# Design review: a nanobody against a LysR substrate binding domain

Target, a LysR substrate binding domain from Eubacteriales: MLGEDSLALGFVCGDYEGAVNKVLVKQDKAYIVSKYTIDIDKLLQMQRIDYKSNYKSIEILNKCRNERYKENQHKGMFSGYIDFAWKLIDKGLGYTTCFLADEFKNKYNLELYSLLDSRGKNITRNTWFIYSKTKKFNKIEEEFIKFIQDKMISI

Starting nanobody: QVQLQESGGGLVQAGGSLRLSCAASGSILSLKGPGWYRQAPGKQRELVAAIYSGGDTDYANSVKGRFTISRDNAANTVYLQMNSLKPEDTAVYYCNVKPGVIRVGSSGYWGQGTQVTVSS

Predicted structure:
Amino acid sequence: MLGEDSLALGFVCGDYEGAVNKVLVKQDKAYIVSKYTIDIDKLLQMQRIDYKSNYKSIEILNKCRNERYKENQHKGMFSGYIDFAWKLIDKGLGYTTCFLADEFKNKYNLELYSLLDSRGKNITRNTWFIYSKTKKFNKIEEEFIKFIQDKMISI
Amino acid sequence: QVQLQESGGGLVQAGGSLRLSCAASGSILSLKGPGWYRQAPGKQRELVAAIYSGGDTDYANSVKGRFTISRDNAANTVYLQMNSLKPEDTAVYYCNVKPGVIRVGSSGYWGQGTQVTVSS
Repeated sequence: MLGEDSLALGFVCGDYEGAVNKVLVKQDKAYIVSKYTIDIDKLLQMQRIDYKSNYKSIEILNKCRNERYKENQHKGMFSGYIDFAWKLIDKGLGYTTCFLADEFKNKYNLELYSLLDSRGKNITRNTWFIYSKTKKFNKIEEEFIKFIQDKMISI
Repeated sequence: QVQLQESGGGLVQAGGSLRLSCAASGSILSLKGPGWYRQAPGKQRELVAAIYSGGDTDYANSVKGRFTISRDNAANTVYLQMNSLKPEDTAVYYCNVKPGVIRVGSSGYWGQGTQVTVSS
């Protein structure tokens, strides 16, 4: 665990359990992305395009699909990096599920569908800056912590 | 595609009770954040109560202790029991539910509304 023993400060994605202070530095929201309007009830019948992603993102998205459709889905067509997935989707070859930042520019004018949690709010993937509650930091480390805190307040 | 029909509104004296129903044309088990909203003349629509799949609820401060939201999943219906009604509760009441996947820019499914009028 990065915040507990070996690393006194750092950036982590997703939930982190430890004796750390946390500053939210990035929040991405989960979407389905397609060329055309989709029938959500028929999503399992559509070609899914998969791309290289981290395990936490895959876990969250698979949980959402399994809760809605009650079955494991087969693997989609693997496009490699997400940039290729965008091109394939823009050609109408399938859909994908991904996390997007608020700053995302929808340059292909693709259809976006938000994935919602039980409270009707966007499902998110958070990135945190964490630093130990107990360690004494040197001047450079303290200035870095303060810089991150100040940057995130203005956001 | 879910259609919502509210019922149970009407005219009632202050201190009285009404029970609103919101019947859905399909299963509400997969729907997120079922809730009741209201809009008084000249005011913005506001959340009154919401009930979540785990049974947790949220209420506006103005209705806590007087209103109770509930759901009957077998009947695909969400209810709002309104007790100790006050003239300021006068509004059109709307039911809202969201699918777990919603097109960006959409606010989910809304009913047509039911009028509640509380007289002095």

Residues are numbered sequentially along each chain, without an antibody scheme. The site centred on a target strand, E111 to L116, and the loop after it. The binder's CDR3 paired with the strand through backbone hydrogen bonds, while CDR1 and CDR2 met the loop at target D117, S118 and R119. All structures and binding outcomes here were predicted, and none was checked by experiment.

## Round 1: G33D/P99I

Binder G33 in CDR1 shared a backbone hydrogen bond with target S118, and P99 in CDR3 grazed target L116. Once G33D/P99I was made, the predicted interaction was severely undermined. The binder could not be placed reliably. Losing either glycine's flexibility or proline's rigidity may have distorted a loop.

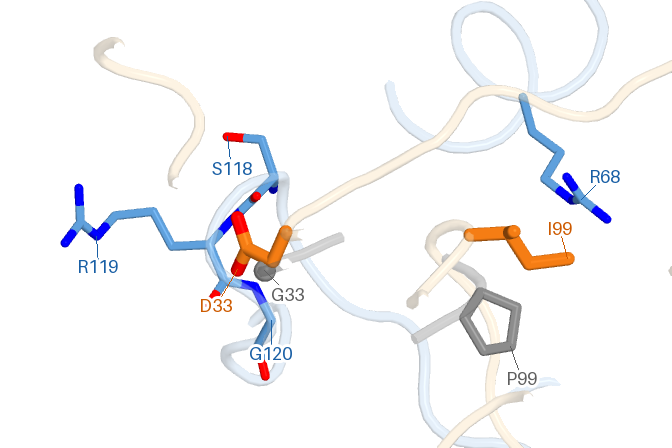
G33D/P99I near target R68, S118, R119 and G120, with old side chains gray, new ones orange and target residues blue. The close-ups each come from a single predicted structure, whose polar contacts are dashed; some don't hold up in repeat predictions, and the text doesn't count them.

## Round 2: D58E/V101L

Binder D58 in CDR2 formed a salt bridge with target R119, and V101 in CDR3 nestled among target I32, I40, Y113 and L115. The modelled complex was likely looser than with the current lead, still the starting design. E58 lost the bridge, and L101 traded target I32 and L115 for I38, D39 and Y69. Binder K32 left the target loop and approached the like-charged target R68, suggesting a shifted fit.

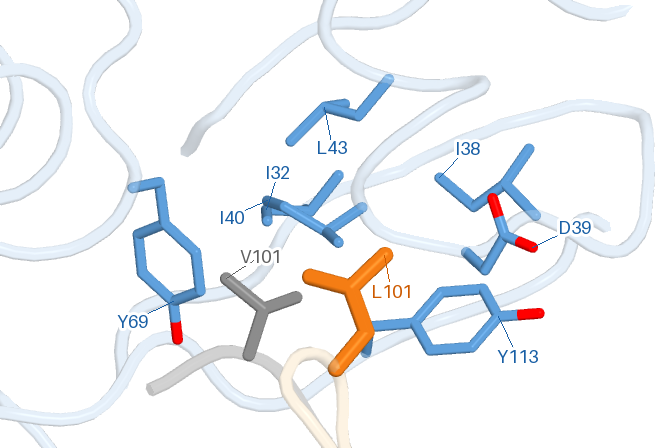
V101L among target I32, I38, D39, I40, Y69 and Y113.

## Round 3: D56L/I102V

Binder D56 in CDR2 also bridged to target R119, while I102 in CDR3 paired with the target S114 backbone and leaned on L116. The variant was predicted to engage less tightly than the current lead. No dependable placement emerged; removing the charge or shortening the hydrophobic side chain could each explain the loss.

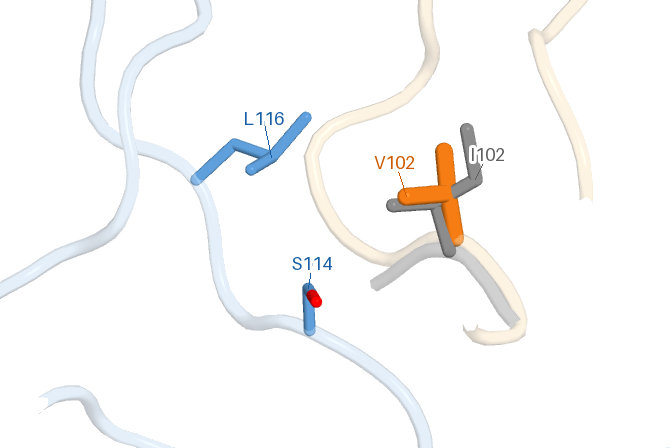
I102V beside target S114 and L116.

## Round 4: G100M/V101W

Binder G100 in CDR3 paired with the target L116 backbone, next to V101 in its hydrophobic pocket. With both substitutions, the predicted interaction was weakened. The binding geometry was uncertain, perhaps because the larger side chains crowded the strand pairing.

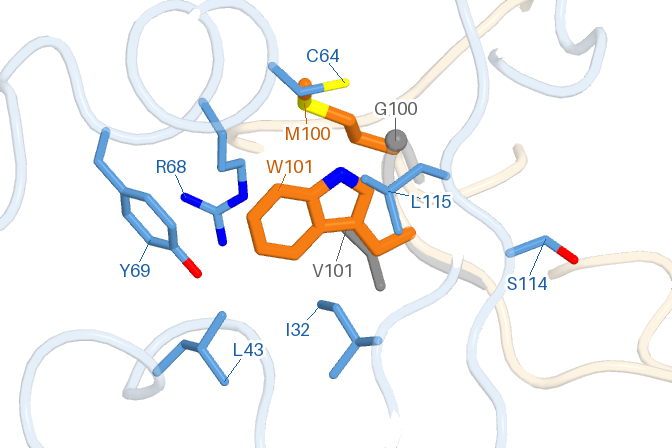
G100M/V101W near target I32, L43, R68, Y69 and L115.

## Round 5: S53A/D58E

Binder S53 in CDR2 brushed target S118, and D58 bridged to target R119. The computed complex was about as tight as with the current lead, which was retained. A53 kept the glancing contact, and E58 again lost the bridge. That bridge therefore seemed dispensable, making V101L the likelier culprit in round 2.

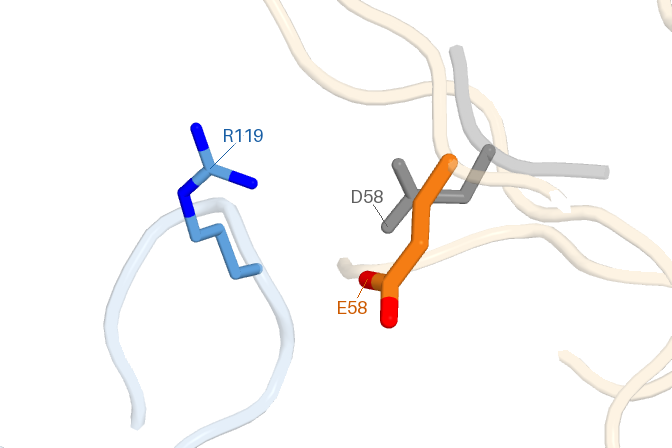
D58E beside target R119.

## Round 6: V101E

Binder V101 sat against target I32, I40, Y113 and L115. The binder bearing V101E was expected to engage far less tightly than the current lead. It found no convincing position, probably because burying a carboxylate among nonpolar side chains is costly.

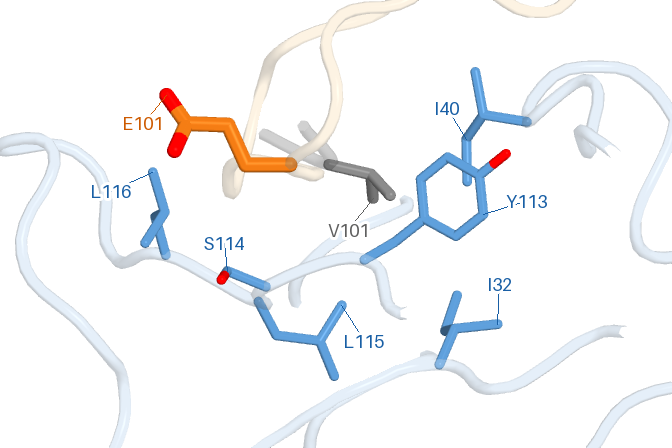
V101E among target I32, I40, Y113 and L115.

## Round 7: R103L

Binder R103 in CDR3 formed a salt bridge with target E111 and lay against Y113. Once R103L was made, the modelled interaction was greatly undermined. Its contacts could not be assigned, but leucine cannot pair with glutamate, which suggested that the charge mattered.

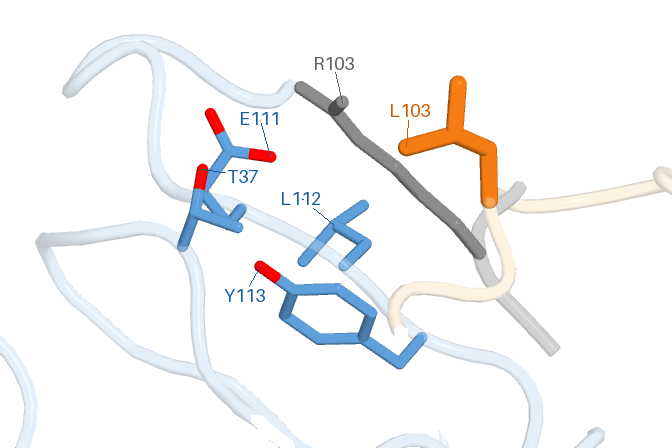
R103L near target T37, E111, L112 and Y113.

## Round 8: K32H/I102V

Binder K32 in CDR1 rested on target D117 and S118, and I102 met target S114 and L116. The predicted complex was likely looser than with the current lead. Yet H32 added hydrogen bonds to the target D117 and S118 backbones, V102 kept the same partners, and binder S27 bonded to target D41. These contacts did not explain the loss, although I102V had also featured in round 3.

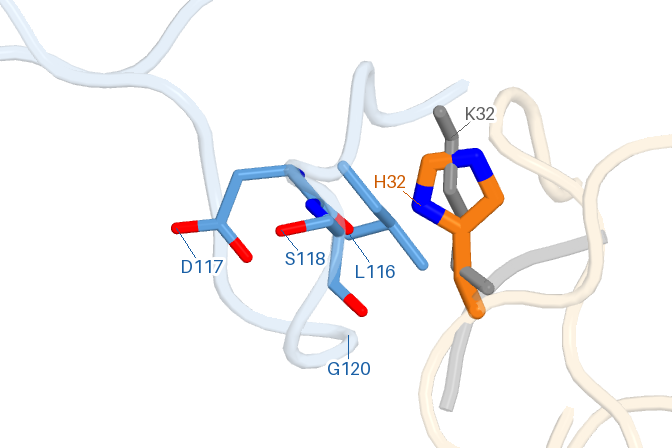
K32H beside target L116, D117, S118 and G120.

## Round 9: G100L

Binder G100 held target L116 through its backbone alone. With G100L, the binder was predicted to engage less tightly than the current lead. Its placement was unresolved; as in round 4, a bulky side chain here may have lacked room.

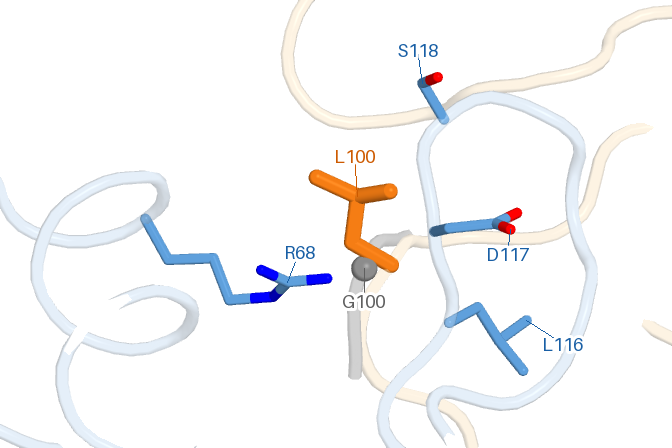
G100L near target R68, L116, D117 and S118.

## Round 10: K32I/I102L

Binder K32 lay along target D117 and S118, while I102 bonded to target S114 and touched L116. Once K32I/I102L was made, the predicted interaction was strengthened, and this became the current lead. Binder I32 extended its packing to target L116 and R119, and L102 kept the existing contacts. Better nonpolar cover of target L116 was a plausible reason, though neither substitution was tested alone.

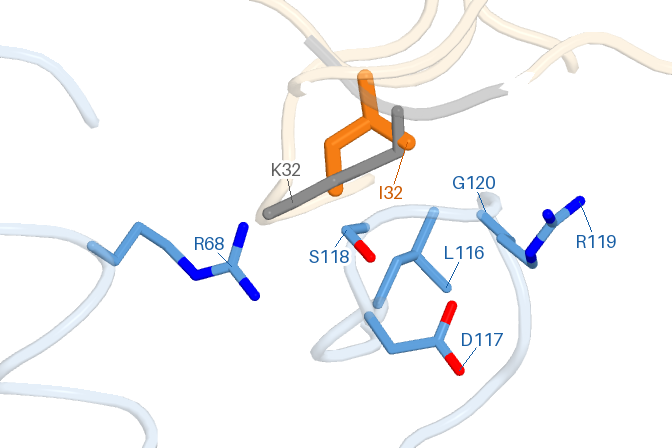
K32I near target R68, L116, D117, S118 and R119.

## Round 11: R103M/V104L

Binder R103 met target E111 and Y113; its neighbour V104 packed against target Y31 and L112 and paired with the L112 backbone. The modelled complex was likely far looser than with the current lead. No trustworthy arrangement resulted. Losing the salt bridge probably contributed, leaving the effect of V104L unknown.

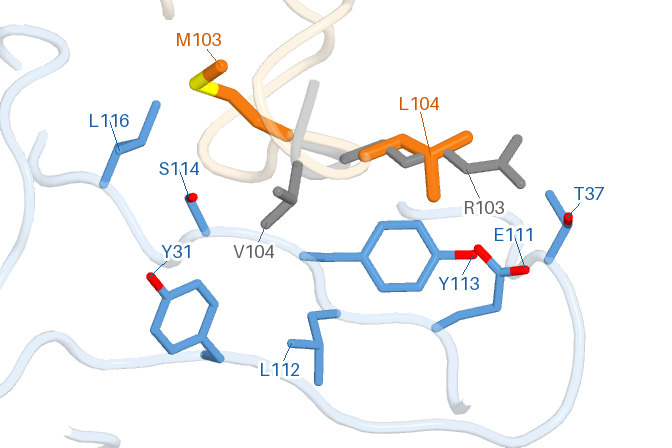
R103M/V104L near target Y31, E111, L112 and Y113.

## Round 12: R103F

Binder R103 offered a charge to target E111 and a packing surface to Y113. The binder bearing R103F was predicted to engage far less tightly than the current lead. Its position remained doubtful. An aromatic ring might suit a neighbouring tyrosine, but apparently could not replace the ion pair.

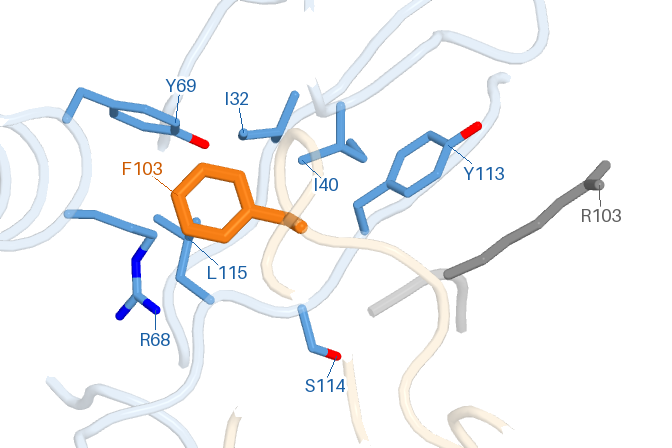
R103F laid onto the earlier design's pose, with target I32, I40, R68, Y69 and Y113.

## Round 13: G100S

Binder G100 contributed only its backbone bond to target L116. With G100S, the computed interaction was strengthened, and the substitution was carried forward. S100 kept that bond and added backbone and side-chain hydrogen bonds to target R68. A small polar residue seemed to suit a spot where leucine had not.

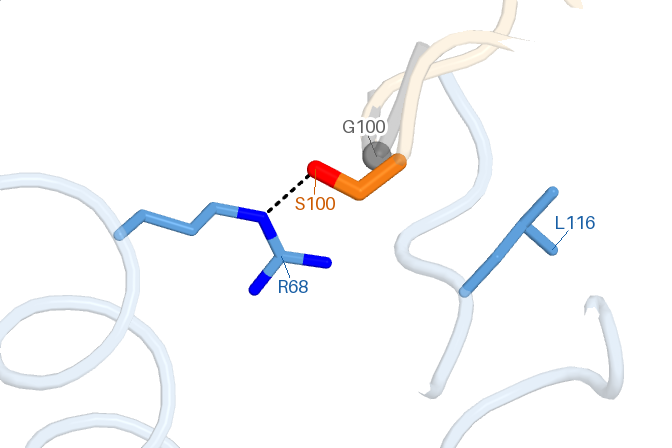
G100S beside target R68 and L116.

## Round 14: L102S

Binder L102 paired with the target S114 backbone and covered L116. The predicted complex was likely much looser than with the current lead. S102 kept the backbone bond but lost the packing, implying that hydrophobic contact with target L116 was important.

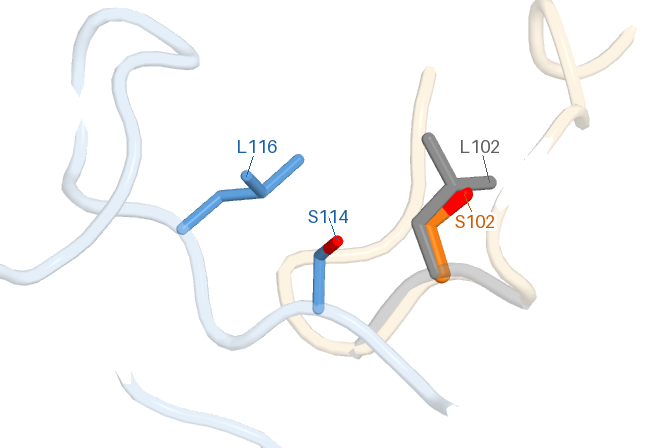
L102S beside target S114 and L116.

## Round 15: S53L/L102H

Binder S53 skimmed target S118, and L102 contacted target S114 and L116. This variant was expected to engage far less tightly than the current lead. It could not be positioned with confidence. Polar histidine may have covered target L116 poorly, as serine did, although S53L could also have contributed.

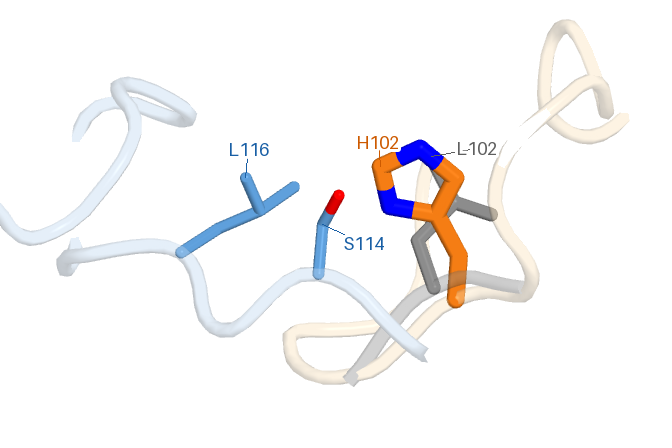
L102H beside target S114 and L116.

## Round 16: G33Y/P34M

In CDR1, binder G33 by now only grazed target S118, and P34 had no lasting target contact. Once G33Y/P34M was made, the predicted interaction was strengthened, and the pair joined the current lead. Neither new residue held a steady contact. Instead, binder S27 and I28 gained hydrogen bonds to target D41, against which I28 also packed. Meanwhile S100 lost its side-chain bond to target R68, and V101 its contact with target Y113. The benefit was probably indirect, through a reshaped CDR1.

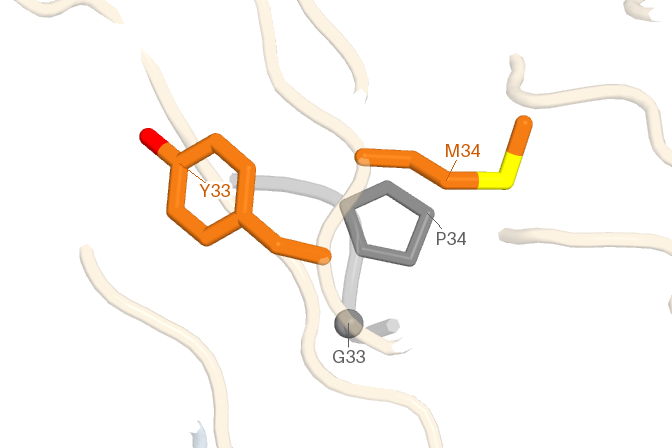
G33Y/P34M, with no target residue close enough to be drawn.

## Round 17: S100I/R103V

Binder S100 made backbone bonds to target R68 and L116, and R103 met target E111 and Y113. The modelled complex was likely far looser than with the current lead. No clear binding mode emerged. Bulk at position 100 and lost charge at 103 both echoed earlier setbacks, but their shares could not be separated.

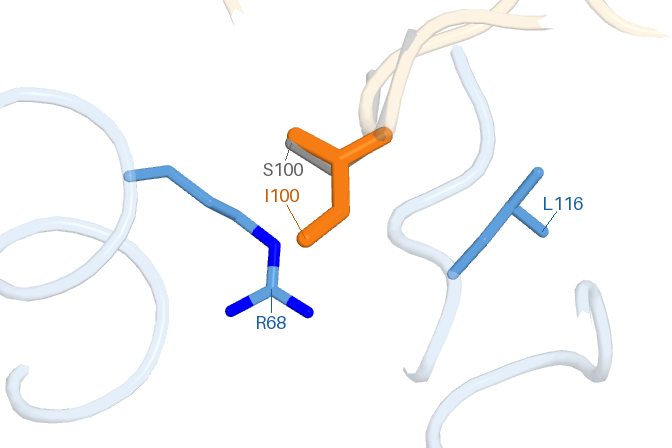
S100I beside target R68 and L116.

## The resulting design: K32I/G33Y/P34M/G100S/I102L

The best design came from round 16: QVQLQESGGGLVQAGGSLRLSCAASGSILSLIYMGWYRQAPGKQRELVAAIYSGGDTDYANSVKGRFTISRDNAANTVYLQMNSLKPEDTAVYYCNVKPSVLRVGSSGYWGQGTQVTVSS

It was predicted to bind far better than the starting nanobody, and its interface was modelled with confidence.

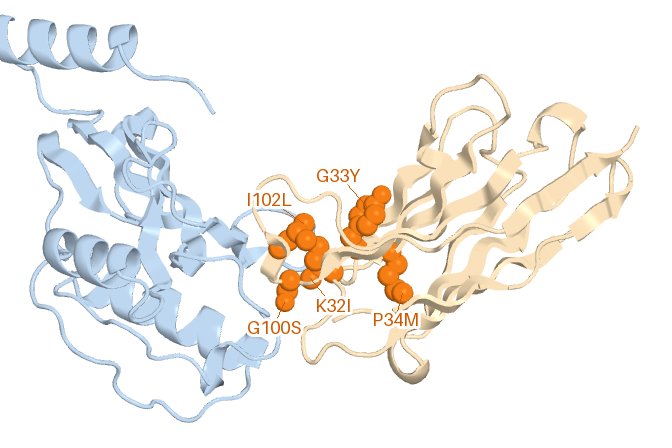
The whole complex, with the target pale blue, the binder pale orange and side chains that differ from the start as orange spheres.

## What this target wants

The predictions favored a CDR3 whose backbone at positions 100, 102 and 104 paired with target L116, S114 and L112. Along that stretch they preferred a small serine at 100 beside target R68, a compact valine at 101 in the hydrophobic pocket, leucine at 102 over target L116, and arginine at 103 for target E111. Valine at 104 packed against target Y31 but was never varied alone.

Around this core, the favored binder placed its I32 on target L116, its S27 and I28 at target D41, and its Y52 and D56 at target R119. Binder Y33 and M34 appeared to help indirectly as a pair, while the D58 salt bridge seemed optional.

The predictions disfavored bulk at binder position 100, and probably at 101. The largest losses from single substitutions, and so the clearest changes to avoid, were a negative charge at 101, a small polar residue at 102, and a hydrophobic replacement for R103.